The target was the copper chaperone PCu(A)C from Alphaproteobacteria, and the starting design was a 73-residue minibinder.

Target sequence: MKTLFAAALIVAASAFSAHAADWTVGSITVSDAFARATAGKASSGGSFLTIKNDGEADRLLAASADVGAKTELHTHIHEGDVMKMRQVDSIELPAKTTVALKPGGYHVMMMQLKAPLKKGESFPLELTFEKAGKLTVEVTIGGIGAKMSPEMDHSKMDHSKIDKSKSQK

Starting design: QESLEEIVRKAFKKYGLPLPEELEIKTYMDLFEFVAFNYGPDWSPEIKPGELRLERGKKVYEIQLPPASEFLQ

This is the structural model for those sequences.
Amino acid sequence: MKTLFAAALIVAASAFSAHAADWTVGSITVSDAFARATAGKASSGGSFLTIKNDGEADRLLAASADVGAKTELHTHIHEGDVMKMRQVDSIELPAKTTVALKPGGYHVMMMQLKAPLKKGESFPLELTFEKAGKLTVEVTIGGIGAKMSPEMDHSKMDHSKIDKSKSQK
Amino acid sequence: QESLEEIVRKAFKKYGLPLPEELEIKTYMDLFEFVAFNYGPDWSPEIKPGELRLERGKKVYEIQLPPASEFLQ
């Protein structure tokens, strides 16, 4: 008579913290992904993030988020003394550089929003890189005029004596 | 004596344009980005010294702003 031992495999569930974590595909690392909350019946919103390219030159071709029907890459432009926003086809990611999509610069515009973007919530954003491929990141929604990710803003407030280094200007 | 925020809120109220109370308006960029992100794709915001211009179809709103020396910095 053969006695069979049932080996019980105990899989420990690890707590996954994705709060302002880094996301990586190939040599591309994305961090500090945040969006601004929207007011009232706003129909569009902005997302921002940092892209570190540790590899050869690449290009951000597109962004997609189900929070809106349409997602575009935009920048600020100046035509004489007039400032406006313009859609761009792509964002260059030179070799061995870091490119920030930030307030006042390049950004992701999410259009025809299905619901307001509420502070403290999050949503997935898919980025398409020309060489590295696709990467999905989690975007954290900050305040209506946020200038940095909630994680960075929270860490700068850890001792309540945040001074001129705050980026709320 | 009137701050940028006070001037802007009066103008937006005058035209019935939405502007949330929780928004801090310290710079012209704060205002421009709020309008650009929140008003939606049928709006065409442009800003220059002394003026925020908003277009929606055939409607044009020209909002006078204080002297804009810091606006272009």
């Amino acid at each position: 008579m053969k006695t069979l031992f049932a080996a019980a495999l105990i899989v420990a569930a690890s707590a996954f913290s994705a709060h302002a974590a880094d996301w990586t595909v190939g040599s591309i690392t994305v961090s500090d992904a945040f969006a601004r909350a929207t007011a009232g019946k706003a129909s569009s919103g902005g997302s921002f993030l940092t892209i570190k390219n540790d590899g050869e030159a690449d290009r951000l071709l597109a962004a997609s988020a189900d929070v809106g029907a349409k997602t575009e890459l935009h920048t600020h432009i100046h035509e004489g003394d007039v400032m406006k926003m313009r859609q761009v086809d792509s964002i260059e990611l030179p070799a061995k550089t870091t490119v920030a999509l930030k307030p006042g610069g390049y950004h992701v515009m999410m259009m025809q929003l299905k619901a307001p973007l509420k502070k403290g919530e999050s949503f997935p954003l898919e980025l398409t890189f020309e060489k590295a491929g696709k990467l999905t990141v989690e975007v954290t929604i900050g305040g209506i005029g946020a200038k940095m990710s909630p994680e960075m803003d929270h860490s700068k407030m850890d001792h309540s004596k945040i001074d001129k280094s705050k980026s709320q200007k | 004596q009137e701050s940028l925020e006070e001037i802007v809120r009066k103008a937006f109220k005058k035209y019935g344009l939405p502007l949330p109370e929780e928004l801090e308006i310290k710079t012209y960029m704060d205002l421009f980005e709020f309008v650009a992100f929140n008003y939606g794709p049928d709006w065409s915001p442009e800003i220059k010294p002394g003026e925020l211009r908003l277009e929606r179809g055939k409607k044009v709103y020209e909002i006078q702003l204080p002297p804009a020396s810091e606006f272009l910095q």

The binder's second helix lay across the target's strands, with F32 against target H76, M83, K84 and M85, and F37 among target G45, G46, F48, M85, H107 and M109. On one flank, the binder's first strand paired with the backbone of target M83; on the other, binder P20 and F34 met target loop residues A39 and I144. All structures and binding effects described here were computed, and none has been tested experimentally. Each variant was built on, and compared with, the best design so far, termed the reference.

## Variant 1: positions 36 and 47

The mutations were A to S at position 36, in the second helix, and I to L at position 47, in the first strand. A36 had touched target M85, while I47 had packed against target M83 and paired with its backbone. It appeared from the prediction that they left affinity much higher, and both were carried forward. S36 added a hydrogen bond to target H76, and L47 kept the backbone pairing. The small hydroxyl may have suited the histidine, although neither mutation was tried alone.

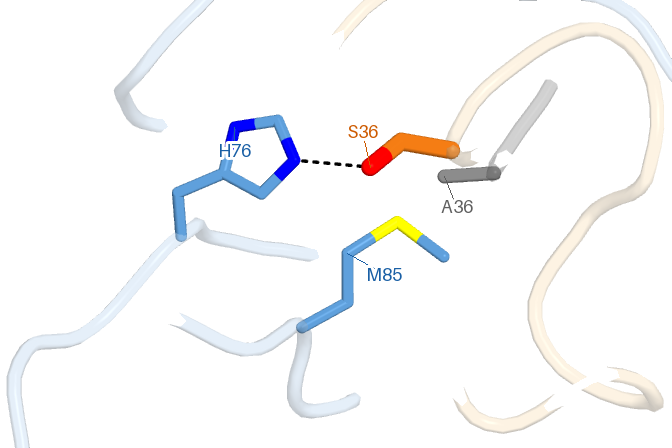
A to S at position 36 beside target H76 and M85, with the old side chain gray, the new one orange and target residues blue. Here and below, any dashes link polar atoms that lie close in one sampled model; some don't hold up in repeat predictions, and the text doesn't count them.

## Variant 2: positions 7 and 18

The mutations were I to T at position 7, in the first helix, and P to E at loop position 18. Neither original residue had consistently touched the target. With both, the complex was expected to be about as stable as before, and the reference stood. E18 hydrogen-bonded to the backbone of target K41, but binder N38 lost contact with target A42, perhaps offsetting the gain.

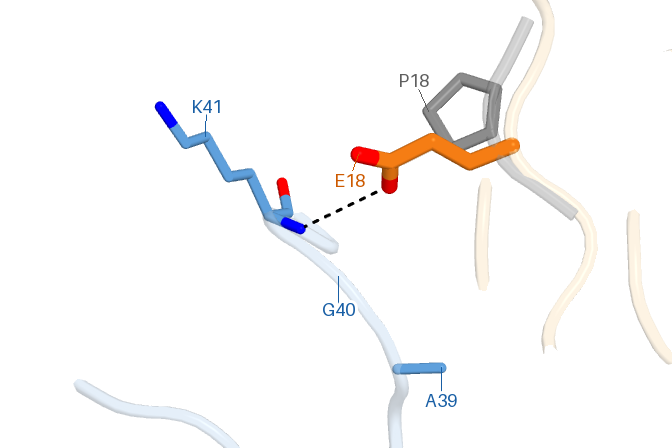
P to E at position 18, with target A39, G40 and K41.

## Variant 3: positions 20 and 34

This variant changed P to G at loop position 20 and F to N at helical position 34. Both residues had rested on target I144, and P20 also on A39. Carrying these mutations, the binder was predicted to bind far worse than the reference. It could not be placed reliably on the target, plausibly because a flexible glycine and a polar amide stripped this flank of its nonpolar cover.

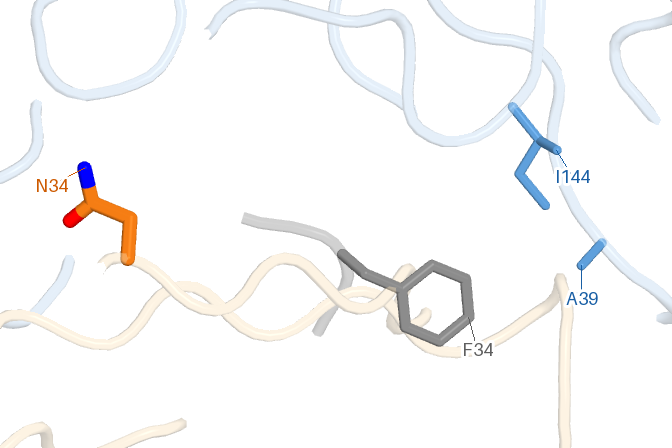
F to N at position 34, laid onto the reference pose, with target A39 and I144.

## Variant 4: positions 36 and 37

The mutations were S to N at position 36 and F to N at position 37. S36 had contacted target H76 and M85, while F37 had nestled among target R36, G46, F48, H76, P103, H107 and M109. The computed verdict was a large weakening. N36 lost the hydrogen bond to H76, and N37 retained only backbone bonds to target S44 and G45. An amide was probably too small and polar to replace the ring.

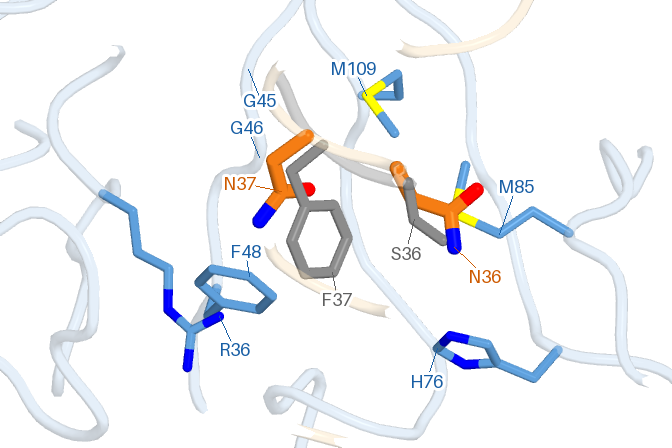
S to N at position 36 and F to N at position 37, with target R36, G45, G46, F48, H76, M85 and M109.

## Variant 5: positions 22 and 26

Two loop residues changed, E to L at position 22 and K to W at position 26. Only E22 had steadily touched the target, at I144. The mutations seemed to leave predicted affinity far lower. Neither new residue engaged the target, and binder S36 and F37 lost contact with target M85 and M109, respectively. The contacts did not fully explain so large a drop.

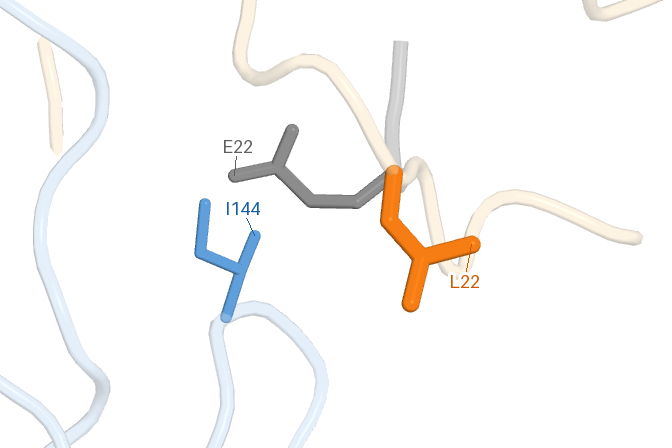
E to L at position 22, with target I144.

## Variant 6: positions 45 and 47

The mutations were P to D at loop position 45, which had grazed target M83 to M85, and L to M at position 47, which had paired with the M83 backbone. Once the binder acquired them, the modeled complex was much less stable. Yet D45 gained a salt bridge to target R86 and backbone bonds to M85 and R86, while M47 packed against M83. Losing the rigid proline, or the salt bridge from binder E46 to target K84, may have outweighed these gains.

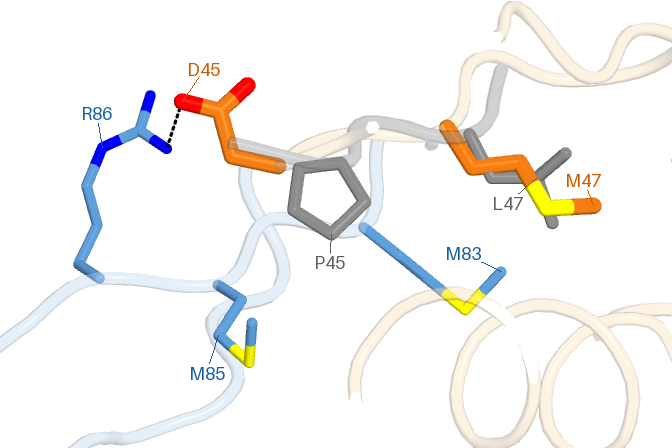
P to D at position 45 and L to M at position 47, with target M83, M85 and R86.

## Variant 7: positions 18, 23 and 62

This variant combined P to E at position 18, L to A at loop position 23 and E to V at position 62, in the third strand. None of the old residues had held a steady target contact. So altered, the binder was predicted to bind better, and became the reference. E18 packed against target A39 and hydrogen-bonded to the G40 and K41 backbone, while binder N38 gained backbone bonds to target S43 and S44. A23 grazed target I144, and V62 stayed clear. A firmer hold on the loop may have helped, but E18 had brought no net gain in variant 2.

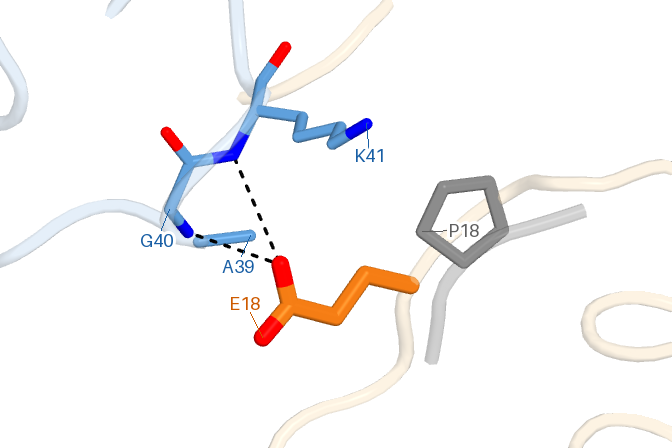
P to E at position 18, with target A39, G40 and K41.

## Variant 8: positions 36 and 47

The mutations were S to T at position 36, which had touched target H76 and M85, and L to Y at position 47, which had contacted target M83. Binding was judged much weaker in the model. Y47 preserved its contacts, but T36 lost H76, and binder F37 lost its backbone bonds to target S44 and G45. The branched threonine or the bulky tyrosine may have shifted the helix.

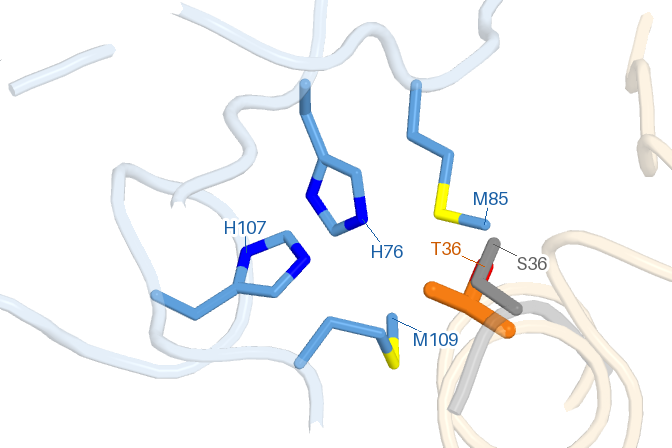
S to T at position 36, with target H76, M85, H107 and M109.

## Variant 9: positions 18 and 28

The mutations were E to R at position 18, which had gripped the target's A39 to K41 loop, and Y to E at helical position 28, which had brushed target M83. They appeared to lower predicted affinity. Neither replacement held a target contact. Arginine cannot accept hydrogen bonds as glutamate does and may have been repelled by target K41, though losing the tyrosine could also have mattered.

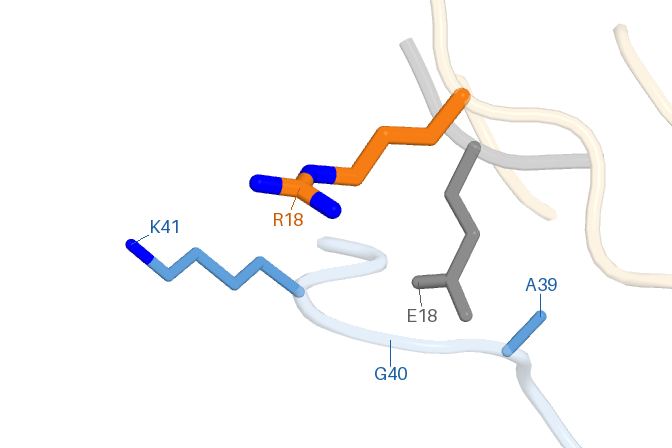
E to R at position 18, with target A39, G40 and K41.

## Variant 10: positions 34 and 45

This variant changed F to Y at position 34 and P to A at position 45, which had packed against target I144 and M85, respectively. With these in place, the complex was expected to be far less stable. Both new residues only skimmed the target, and binder S36 and F37 lost packing against target H76. The added hydroxyl may have suited the nonpolar patch poorly, or the loop may have needed proline's stiffness.

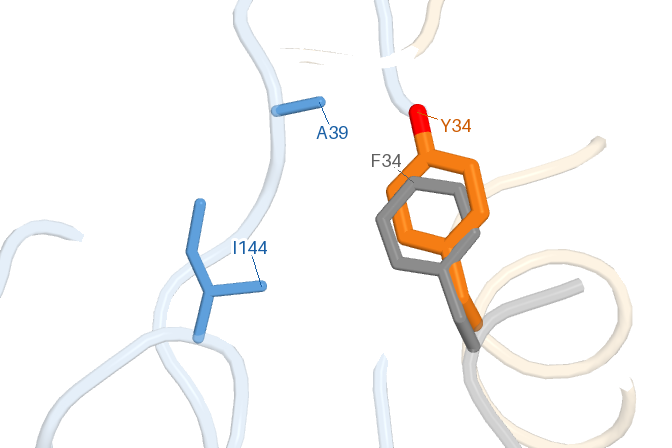
F to Y at position 34, with target A39 and I144.

## Variant 11: positions 32 and 33

The second helix received F to E at position 32 and E to K at position 33. F32 had covered target H76, M83 and K84, while E33 had touched target P103 and formed a salt bridge with R36. Bearing both, the binder was predicted to bind far worse, and no dependable binding arrangement emerged. The pair presumably put a charge against methionine and set lysine against a like-charged arginine.

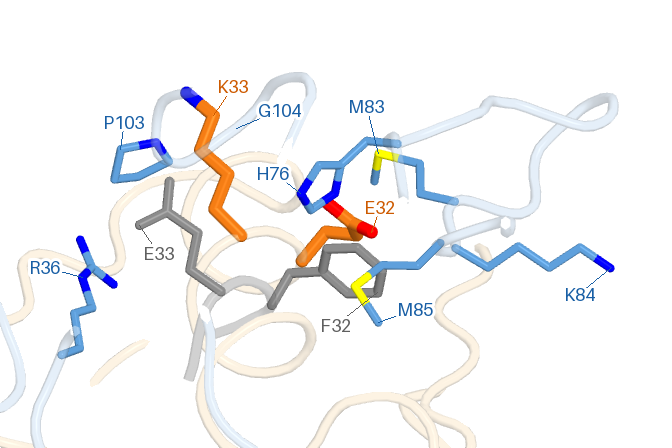
F to E at position 32 and E to K at position 33, with target R36, H76, M83, K84, M85, P103 and G104.

## Variant 12: positions 36 and 37

The mutations were S to H at position 36, which had lain against target H76 and M85, and F to N at position 37, whose contacts had included target F48, H76, P103 and H107. The prediction was for weakened binding. H36 reached target H74, H107 and M109, hydrogen-bonding to H107, while N37 bonded to the G46 backbone but gave up most of the ring's packing. Histidine may have partly compensated, although the milder loss than in variant 4 was against a different reference.

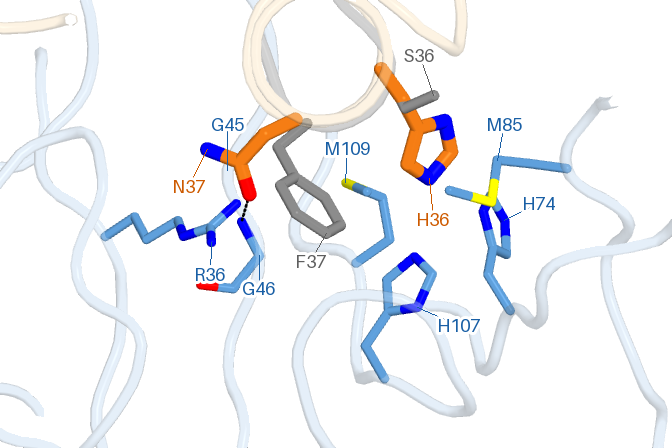
S to H at position 36 and F to N at position 37, with target R36, G45, G46, H74, M85, H107 and M109.

## Variant 13: positions 7 and 15

The first helix received I to T at position 7 and Y to L at position 15, neither of which had steadily contacted the target. The pair seemed to raise predicted affinity and was carried forward. Both new residues stayed off the interface, and contacts changed little, leaving the gain unexplained. An effect on the binder's own fold was possible.

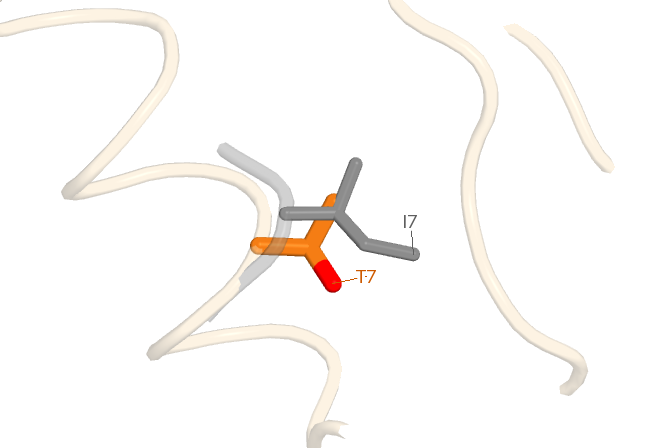
I to T at position 7, with no target residue near enough to draw.

## Variant 14: positions 41 and 42

The mutations, at the end of the second helix, were P to L at position 41 and D to E at position 42. P41 had packed against target S44, M109 and M111, and D42 had hydrogen-bonded to target S43. With both introduced, the modeled complex was less stable. L41 touched only target M111 and Q112, and E42 lost its hydrogen bond, suggesting that longer side chains fitted poorly here.

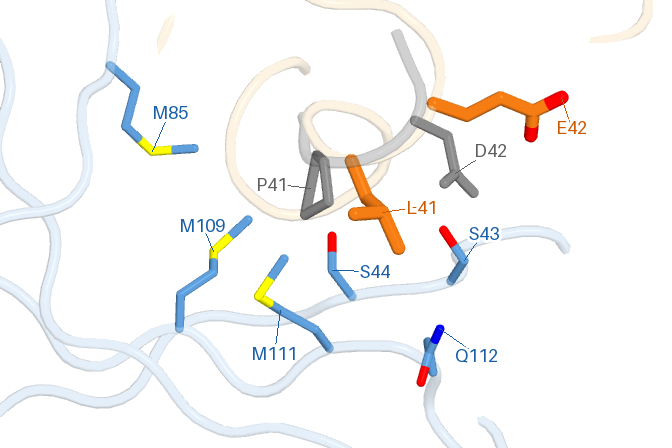
P to L at position 41 and D to E at position 42, with target S43, S44, M85, M109, M111 and Q112.

## Variant 15: positions 18 and 33

The mutations were E to H at position 18, which had bonded to the target G40 backbone, and E to Q at position 33, the salt-bridge partner of target R36. Carrying them, the binder was predicted to bind much like the reference, which was retained. H18 only brushed the loop, while Q33 hydrogen-bonded to R36 and packed against target P103 and G104. Neither negative charge therefore seemed essential.

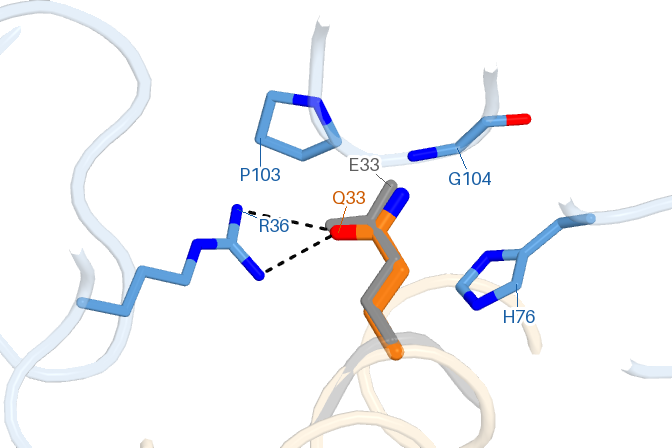
E to Q at position 33, with target R36, H76, P103 and G104.

## The final design and the target's preferences

Variant 13 was the best overall, with a confidently modeled interface and far better predicted binding than the start. It had acquired T7, L15, E18, A23, S36, L47 and V62.

Final design: QESLEETVRKAFKKLGLELPEEAEIKTYMDLFEFVSFNYGPDWSPELKPGELRLERGKKVYVIQLPPASEFLQ

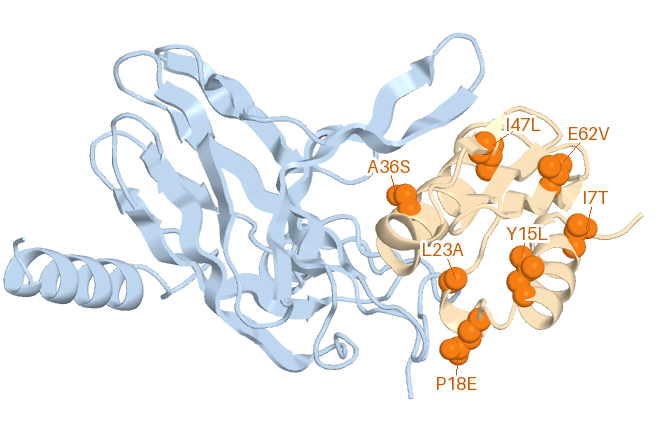
The final complex, with the target pale blue, the binder pale orange and side chains differing from the start as orange spheres.

Because mutations always came in groups, preferences at single positions remained inferences. The predictions favored an interface carried by the binder's second helix, with phenylalanine at position 37 against target F48 and H107, at 32 against target H76 and M83, and at 34 against target I144. They also favored a small hydrogen-bonding serine at 36 beside target H76, and glutamate or glutamine at 33 facing target R36. Around this core, they supported prolines at 20, 41 and 45, a short aspartate at 42, and leucine at 47, whose backbone paired with target M83. Glutamate at 18 could engage the target's loop but appeared replaceable.

The models argued against polar replacements for the phenylalanines, positive charge at 18 or 33, larger residues at 36 or 47, and trading the interface prolines for new polar contacts.